Changing a minibinder against a Prosthecobacter dual specificity protein phosphatase

The target is a dual specificity protein phosphatase from Prosthecobacter sp., possibly just one domain of it.

Target sequence: MTFITDTIAIGNCHDAEDLAVQEQAGIRSILCLNGLLSRFTAADCGVEALTSYHFRDGSGNDPRLFERAVSLVGKYSQQHPKLLVHCHAGKSRSVMVVASHLVRQHGWDLPQALEFIRARRPEIMAPQLLLAVWDVNNEGKIA

Starting binder: NPSLYSDEELEQFMRELEEMIDYLVEKAKNGELSARGALRLMVYIEERPDVRAAKREHEARRAAQ

Predicted starting complex, target first:
Amino acid sequence: MTFITDTIAIGNCHDAEDLAVQEQAGIRSILCLNGLLSRFTAADCGVEALTSYHFRDGSGNDPRLFERAVSLVGKYSQQHPKLLVHCHAGKSRSVMVVASHLVRQHGWDLPQALEFIRARRPEIMAPQLLLAVWDVNNEGKIA
Amino acid sequence: NPSLYSDEELEQFMRELEEMIDYLVEKAKNGELSARGALRLMVYIEERPDVRAAKREHEARRAAQ
Repeated sequence: MTFITDTIAIGNCHDAEDLAVQEQAGIRSILCLNGLLSRFTAADCGVEALTSYHFRDGSGNDPRLFERAVSLVGKYSQQHPKLLVHCHAGKSRSVMVVASHLVRQHGWDLPQALEFIRARRPEIMAPQLLLAVWDVNNEGKIA
Repeated sequence: NPSLYSDEELEQFMRELEEMIDYLVEKAKNGELSARGALRLMVYIEERPDVRAAKREHEARRAAQ
């Protein structure tokens, strides 16, 4: 589990199940992107806010669902800090959603946001590969 | 709802569900599974039949074409 900002962490599916580490880190909200938390409430997960979406790894995601996920990064990191954004590996789906949030928050382009995340979480999918397999433009929007 | 997934989404979800079940079972064997972790494991095991039914439904639709 890696904090990208003071309030936003990226993790894998094991980080999503490691409740002691989440408590020690002060996780108060979860955005799940692999769909595995869809049958649980926030209380079941020991957090104040929880949303679970199922995203494809790469292209073909619903643009409106992606937009909602990016908006939830801003909302949860502000209203329920600290936020865990996770997928299966914590290398692609969670990275792209957090990167798109950072684009909007800081006015960066998408390559800049991806390198910011890579500097903190070097295990992510290479930014050039993320840009090639995802349909997200430099403004952090699915085209 | 797994029945609404495309074939590719369903296959990815099935792999990730089974990997999570295996992970939580290993934690249980090691005495490391919390009460909340056990709840998740039970729910994931219960979800298997729904996912398998969705996969069979997709296969049946393809076979009928």

All structures and binding effects here are model predictions, so experiments might show something different.

Round 1. The starting binder is the first template, and the change is arginine 40 to phenylalanine, in its second helix. Arg40 forms a salt bridge with the target's Glu17, hydrogen bonds to the backbone of Ala16 and rests against the target's own Phe40. The modelled interface deteriorates sharply, and the variant has no reliable placement. A phenyl ring can make neither polar interaction, and this template may be too weakly anchored elsewhere to spare them.

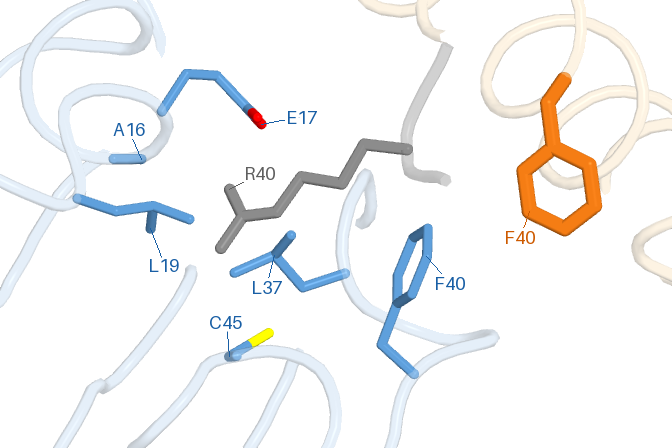
Arginine 40 to phenylalanine, overlaid on the template's pose near the target's Ala16, Glu17 and Phe40, with the old side chain gray, the new one orange and target residues blue. Dashes in these pictures mark polar contacts in a single prediction; the text goes by what most predictions agree on, which may be fewer bonds.

Round 2. Leucine 24 to glutamine alters a first-helix residue that lies against the target's Glu17. It comes out far behind in the prediction. Gln24 hydrogen bonds to Glu17 and the binder's Tyr5 gains a bond to His54, but binder Glu9 slips off His54 and binder Tyr44 loses its bond to the backbone of the target's Leu36. A nonpolar side chain probably seats this helix better, and the new hydrogen bonds do not compensate.

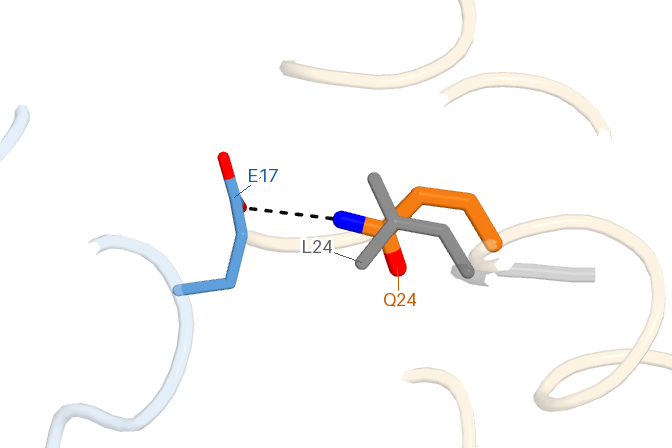
Leucine 24 to glutamine, beside the target's Glu17.

Round 3. Next is valine 43 to leucine in the second helix, where Val43 touches Arg39 and Phe40 in a target loop. This is predicted to be very harmful. Leu43 keeps only the Phe40 contact, and the same Glu9 and Tyr44 interactions disappear as in round 2. Both residues are hydrophobic, so shape is the likely issue: the longer leucine may not fit where the compact valine does.

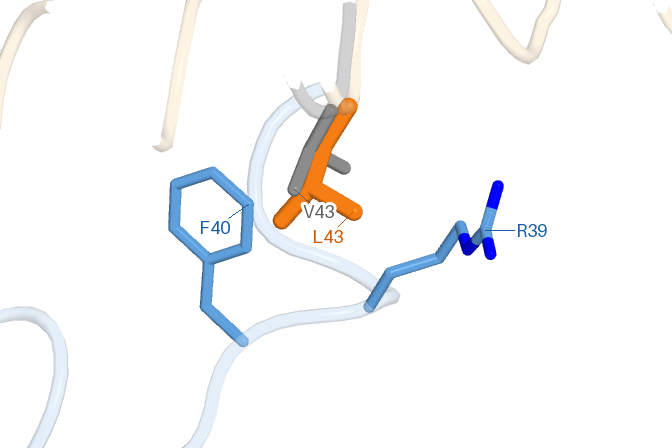
Valine 43 to leucine, with the target's Arg39 and Phe40.

Round 4. Tyrosine 23 to leucine replaces a first-helix ring that leans on the target's His14. The variant falls far behind in the prediction. Leu23 finds no lasting partner, and the binder adopts a different pose. The tyrosine's reach and flat face against the histidine may help set the binder's orientation.

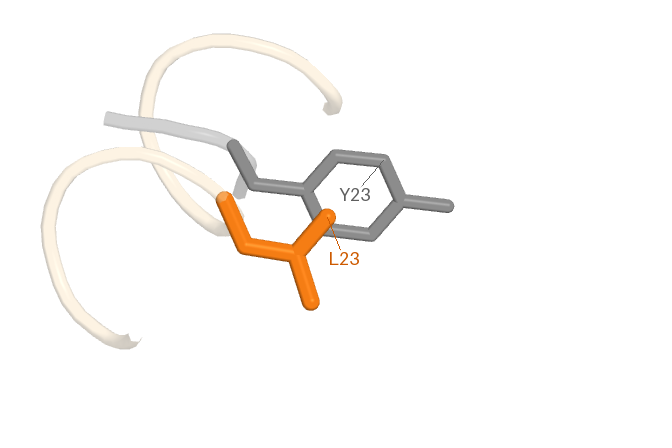
Tyrosine 23 to leucine, with the old binder overlaid on the new pose and no target residue near enough to draw.

Round 5. Arginine 36 to glutamate reverses a charge in the second helix. Arg36 touches the target's Leu19 and hydrogen bonds to the backbone of Asp44. The modelled interface deteriorates badly. The binder shifts to another pose, where Glu36 still touches Leu19 and bonds to the backbone of Ala20 but sits near the target's Asp18. Adding negative charge to an already acidic region is a plausible cause.

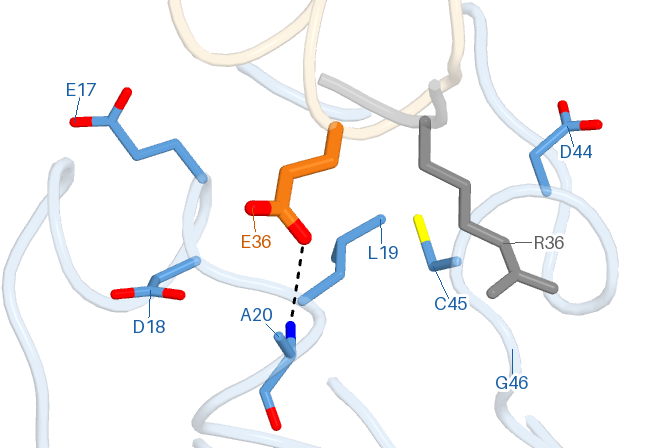
Arginine 36 to glutamate, with target residues including Asp18, Leu19, Ala20 and Asp44.

Round 6. Glutamate 19 to proline falls within the first helix, where Glu19 lies against the target's His88 and hydrogen bonds to it. The change is predicted to be severely harmful, leaving no dependable pose. Proline removes the carboxylate and also lacks the backbone NH that a helix needs, so the lost bond and a distorted helix could both contribute.

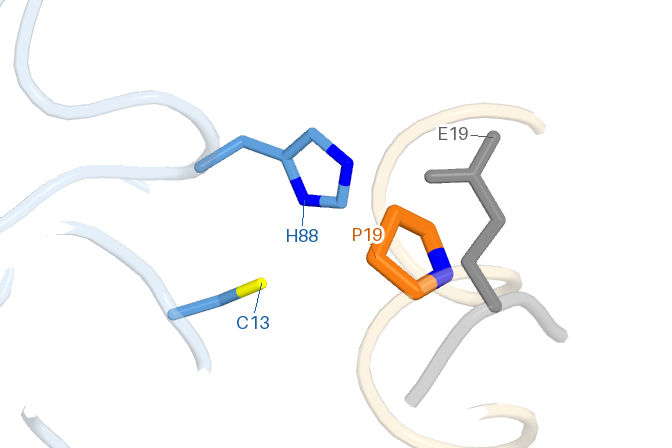
Glutamate 19 to proline, overlaid on the template's pose near the target's Cys13 and His88.

Round 7. Glutamate 47 to tyrosine changes a second-helix residue that rests against the target's Arg39. The modelled interface improves. Tyr47 keeps that contact and adds hydrogen bonds to Ser38 and the backbone of Gly35, although binder Tyr44 loses its bond to the Leu36 backbone. The ring can probably lie along the arginine while carrying its hydroxyl to parts of the loop that glutamate does not engage. This variant becomes the template.

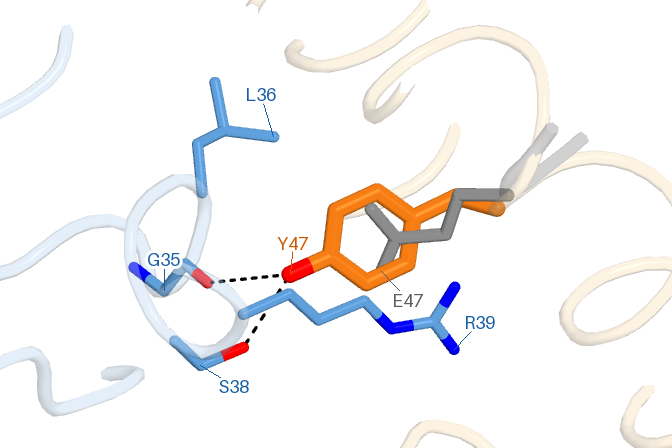
Glutamate 47 to tyrosine, with the target's Gly35, Leu36, Ser38 and Arg39.

Round 8. On the Tyr47 template, leucine 17 to tyrosine enlarges a first-helix residue that touches the target's Leu36. It lands well behind in the prediction, by a large margin. Tyr17 still meets Leu36, and Tyr44 regains its backbone bond there. However, the binder's Tyr5 leaves His54, Gln12 loses a bond to the Phe55 backbone and Arg36 loses its bond to Asp44. Such scattered losses suggest that the bulky ring nudges the helices out of position.

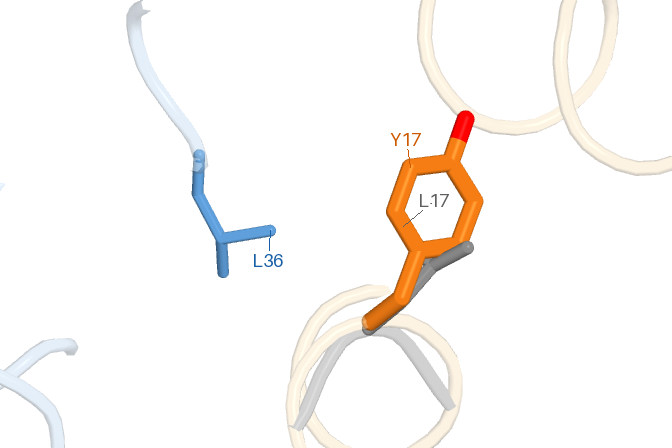
Leucine 17 to tyrosine, next to the target's Leu36.

Round 9. Glutamate 46 to leucine involves a second-helix residue that only grazes the target's Arg39. The modelled interface deteriorates drastically, with no trustworthy pose. So faint a contact does not explain the result. Possibly a hydrophobic side chain is unwelcome at this peripheral position.

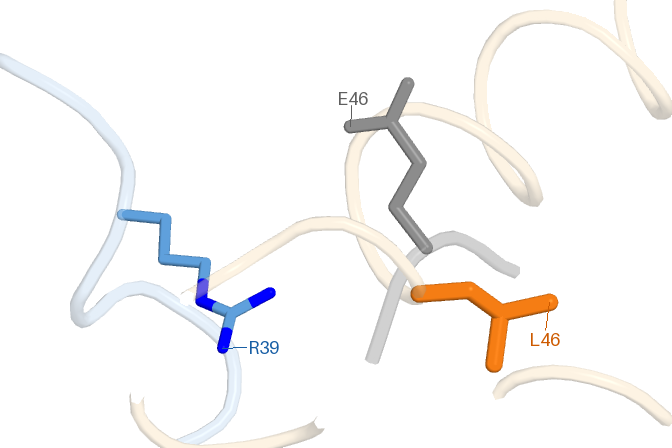
Glutamate 46 to leucine, overlaid on the template's pose near the target's Arg39.

Round 10. Glutamate 8 to arginine flips the charge of a residue early in the first helix that lies against the target's Arg56 and forms a salt bridge with it. This is predicted to be roughly harmless, with no gain either. Arg8 now sits near a like charge, and binder Arg36 loses its bond to the Asp44 backbone. The salt bridge seems dispensable, perhaps because long side chains at the edge can turn toward solvent. The template keeps Glu8.

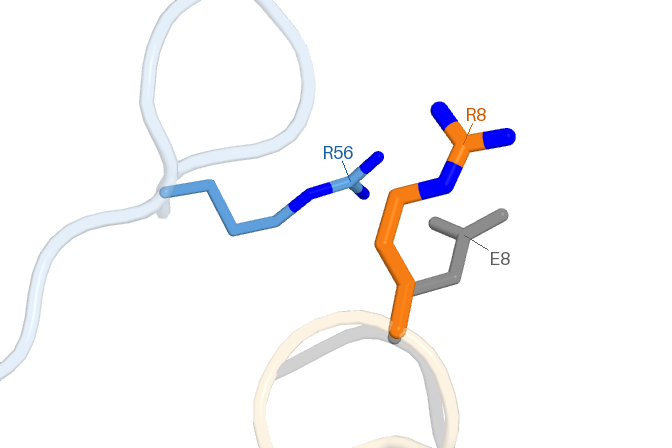
Glutamate 8 to arginine, beside the target's Arg56.

Round 11. Arginine 36 to alanine trims away the side chain that contacts the target's Leu19 and bonds to the Asp44 backbone. It comes out about level in the prediction. Ala36 still touches Leu19. The binder's Lys27 picks up a salt bridge with the target's Glu17, while Arg40 loses its own, Met20 loses contact with Glu17 and Gln12 loses its bond to Phe55. Arginine is apparently not essential on this template, which supports the idea that the trouble in round 5 comes from the added acid. Arg36 stays.

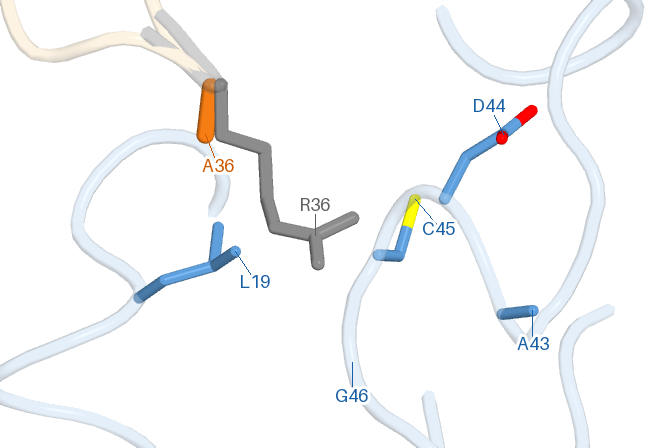
Arginine 36 to alanine, with target residues including Leu19, Asp44 and Cys45.

Round 12. Arginine 40 to phenylalanine is tried on the Tyr47 template, where Arg40 again pairs with the target's Glu17, bonds to the Ala16 backbone and touches the target's Phe40. The change is predicted to be helpful. The new ring nestles among the target's Leu37, Phe40, Cys45 and Glu17, a largely nonpolar pocket. Binder Lys27 takes over the salt bridge with Glu17, and Tyr44 trades its bond to Glu17 for one to the Leu36 backbone. Binder Met20 and Val43 lose their contacts with Glu17 and Arg39, respectively. Tyr47 is the only sequence difference from round 1, so its hold on the loop may steady the pose enough for the ring to pay off. The template now carries both Phe40 and Tyr47.

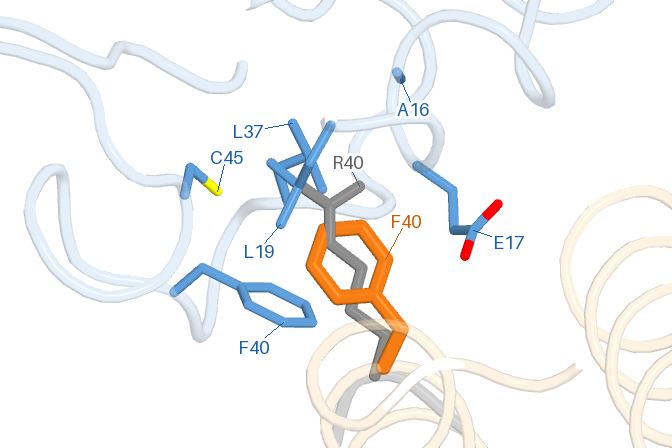
Arginine 40 to phenylalanine, with target residues including Glu17, Leu37, Phe40 and Cys45.

Round 13. Glutamate 19 to aspartate shortens the binder's hydrogen-bonding partner for the target's His88. The modelled interface is essentially unchanged. Asp19 both touches His88 and bonds to it, so either carboxylate seems able to reach, and unlike proline it leaves the backbone NH intact. The template retains Glu19.

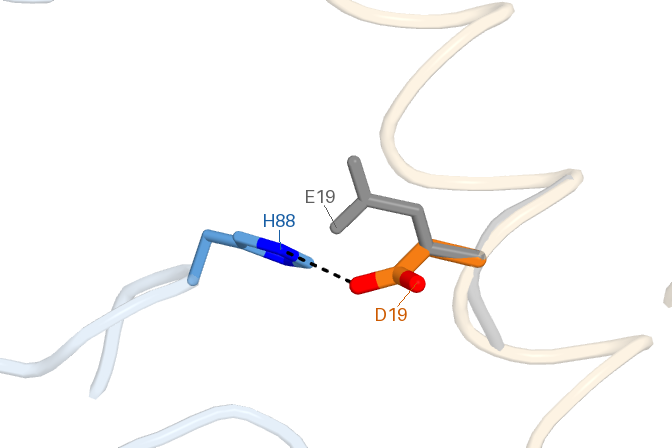
Glutamate 19 to aspartate, beside the target's His88.

Round 14. Leucine 24 to glutamate puts an acid where the binder's leucine rests on the target's Glu17. The variant comes out behind in the prediction. Glu24 sits close to that like charge, and the Lys27 salt bridge disappears. Binder Tyr44 switches from the Leu36 backbone to Glu17, Glu9 loses a backbone bond to His54, and Met20 gains contact with His14. Repulsion probably contributes, but neutral glutamine also does poorly here, so losing leucine's nonpolar packing may be the shared cause.

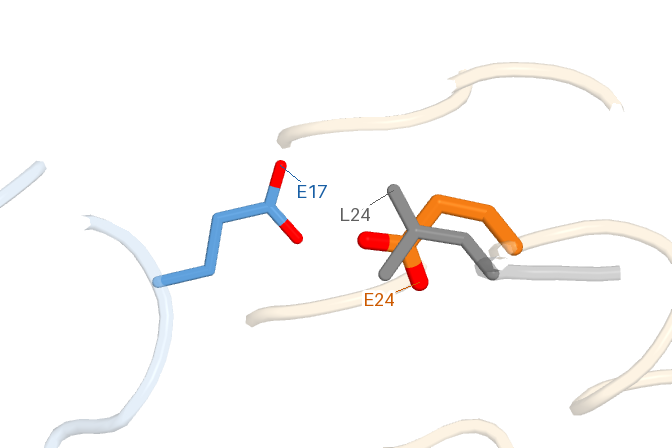
Leucine 24 to glutamate, next to the target's Glu17.

Round 15. Arginine 36 to tyrosine replaces a side chain that, in this template, touches the target's Leu19 and Cys45 and bonds to the backbones of Asp44 and Cys45. It is predicted to be harmful. Tyr36 keeps only Leu19. The binder's Leu24 and Lys27 both let go of Glu17, while Tyr44 and Met20 rearrange as in round 14. Since alanine is tolerated on the previous template, the rigid ring's bulk may matter more than the missing hydrogen bonds, though the different templates make that uncertain.

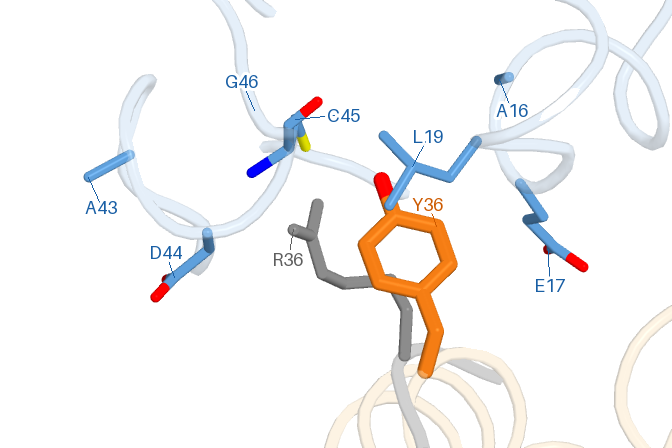
Arginine 36 to tyrosine, with target residues including Glu17, Leu19, Asp44 and Cys45.

Round 16. Glutamate 46 to lysine reverses the charge of the binder residue that just brushes the target's Arg39. The prediction puts it about even with the template. Lys46 has equally little contact with Arg39. Taken with round 9, this suggests that the position suits a polar side chain of either charge. Glu46 stays.

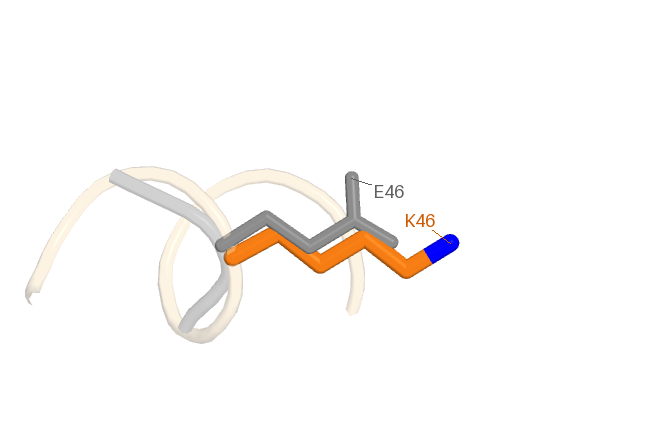
Glutamate 46 to lysine, with no target residue near enough to draw.

The best design overall is the round 12 template, which combines glutamate 47 to tyrosine with arginine 40 to phenylalanine. It comes out far ahead of the starting binder in the prediction, and its interface is modelled with confidence.

Final binder: NPSLYSDEELEQFMRELEEMIDYLVEKAKNGELSARGALFLMVYIEYRPDVRAAKREHEARRAAQ

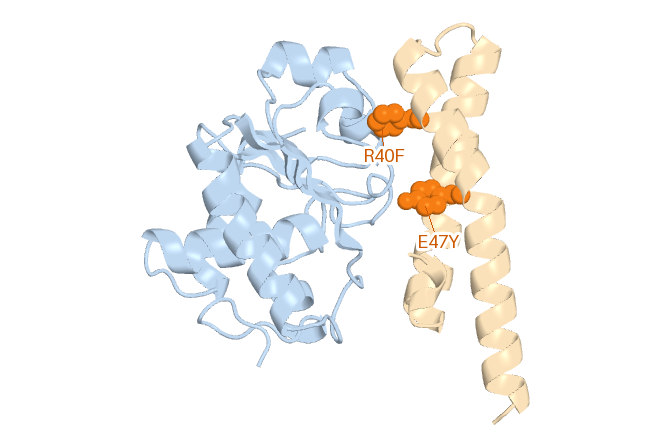
The whole final complex, with the target pale blue, the binder pale orange and the side chains that differ from the start as orange spheres.

For this target, the predictions favor a second helix that grips the loop running from Gly35 to Phe40. That means tyrosine at binder position 47 to reach Ser38 and lie along Arg39, a compact valine at 43, and phenylalanine at 40 to fill the pocket by Leu37 and Cys45. The phenylalanine helps only with Tyr47 present, and the binder's Lys27 then supplies the positive partner for Glu17.

On the first helix, they favor leucine at 17 and 24, tyrosine at 23 against the target's His14, and either acid at 19 for His88. Other binder contacts are present from start to finish but are never varied, so their importance is untested. These include Phe13, Met20 and Tyr44 around the target's Leu36, Glu16 with Arg93, and Asp50 with Arg39.

The predictions tolerate either charge at binder positions 8 and 46, and alanine in place of arginine at 36. They disfavor acids at 24 and 36 near the target's Glu17 and Asp18, glutamine at 24, and tyrosine at 17 or 36. They also disfavor leucine at 23, 43 or 46, and proline within the helix at 19.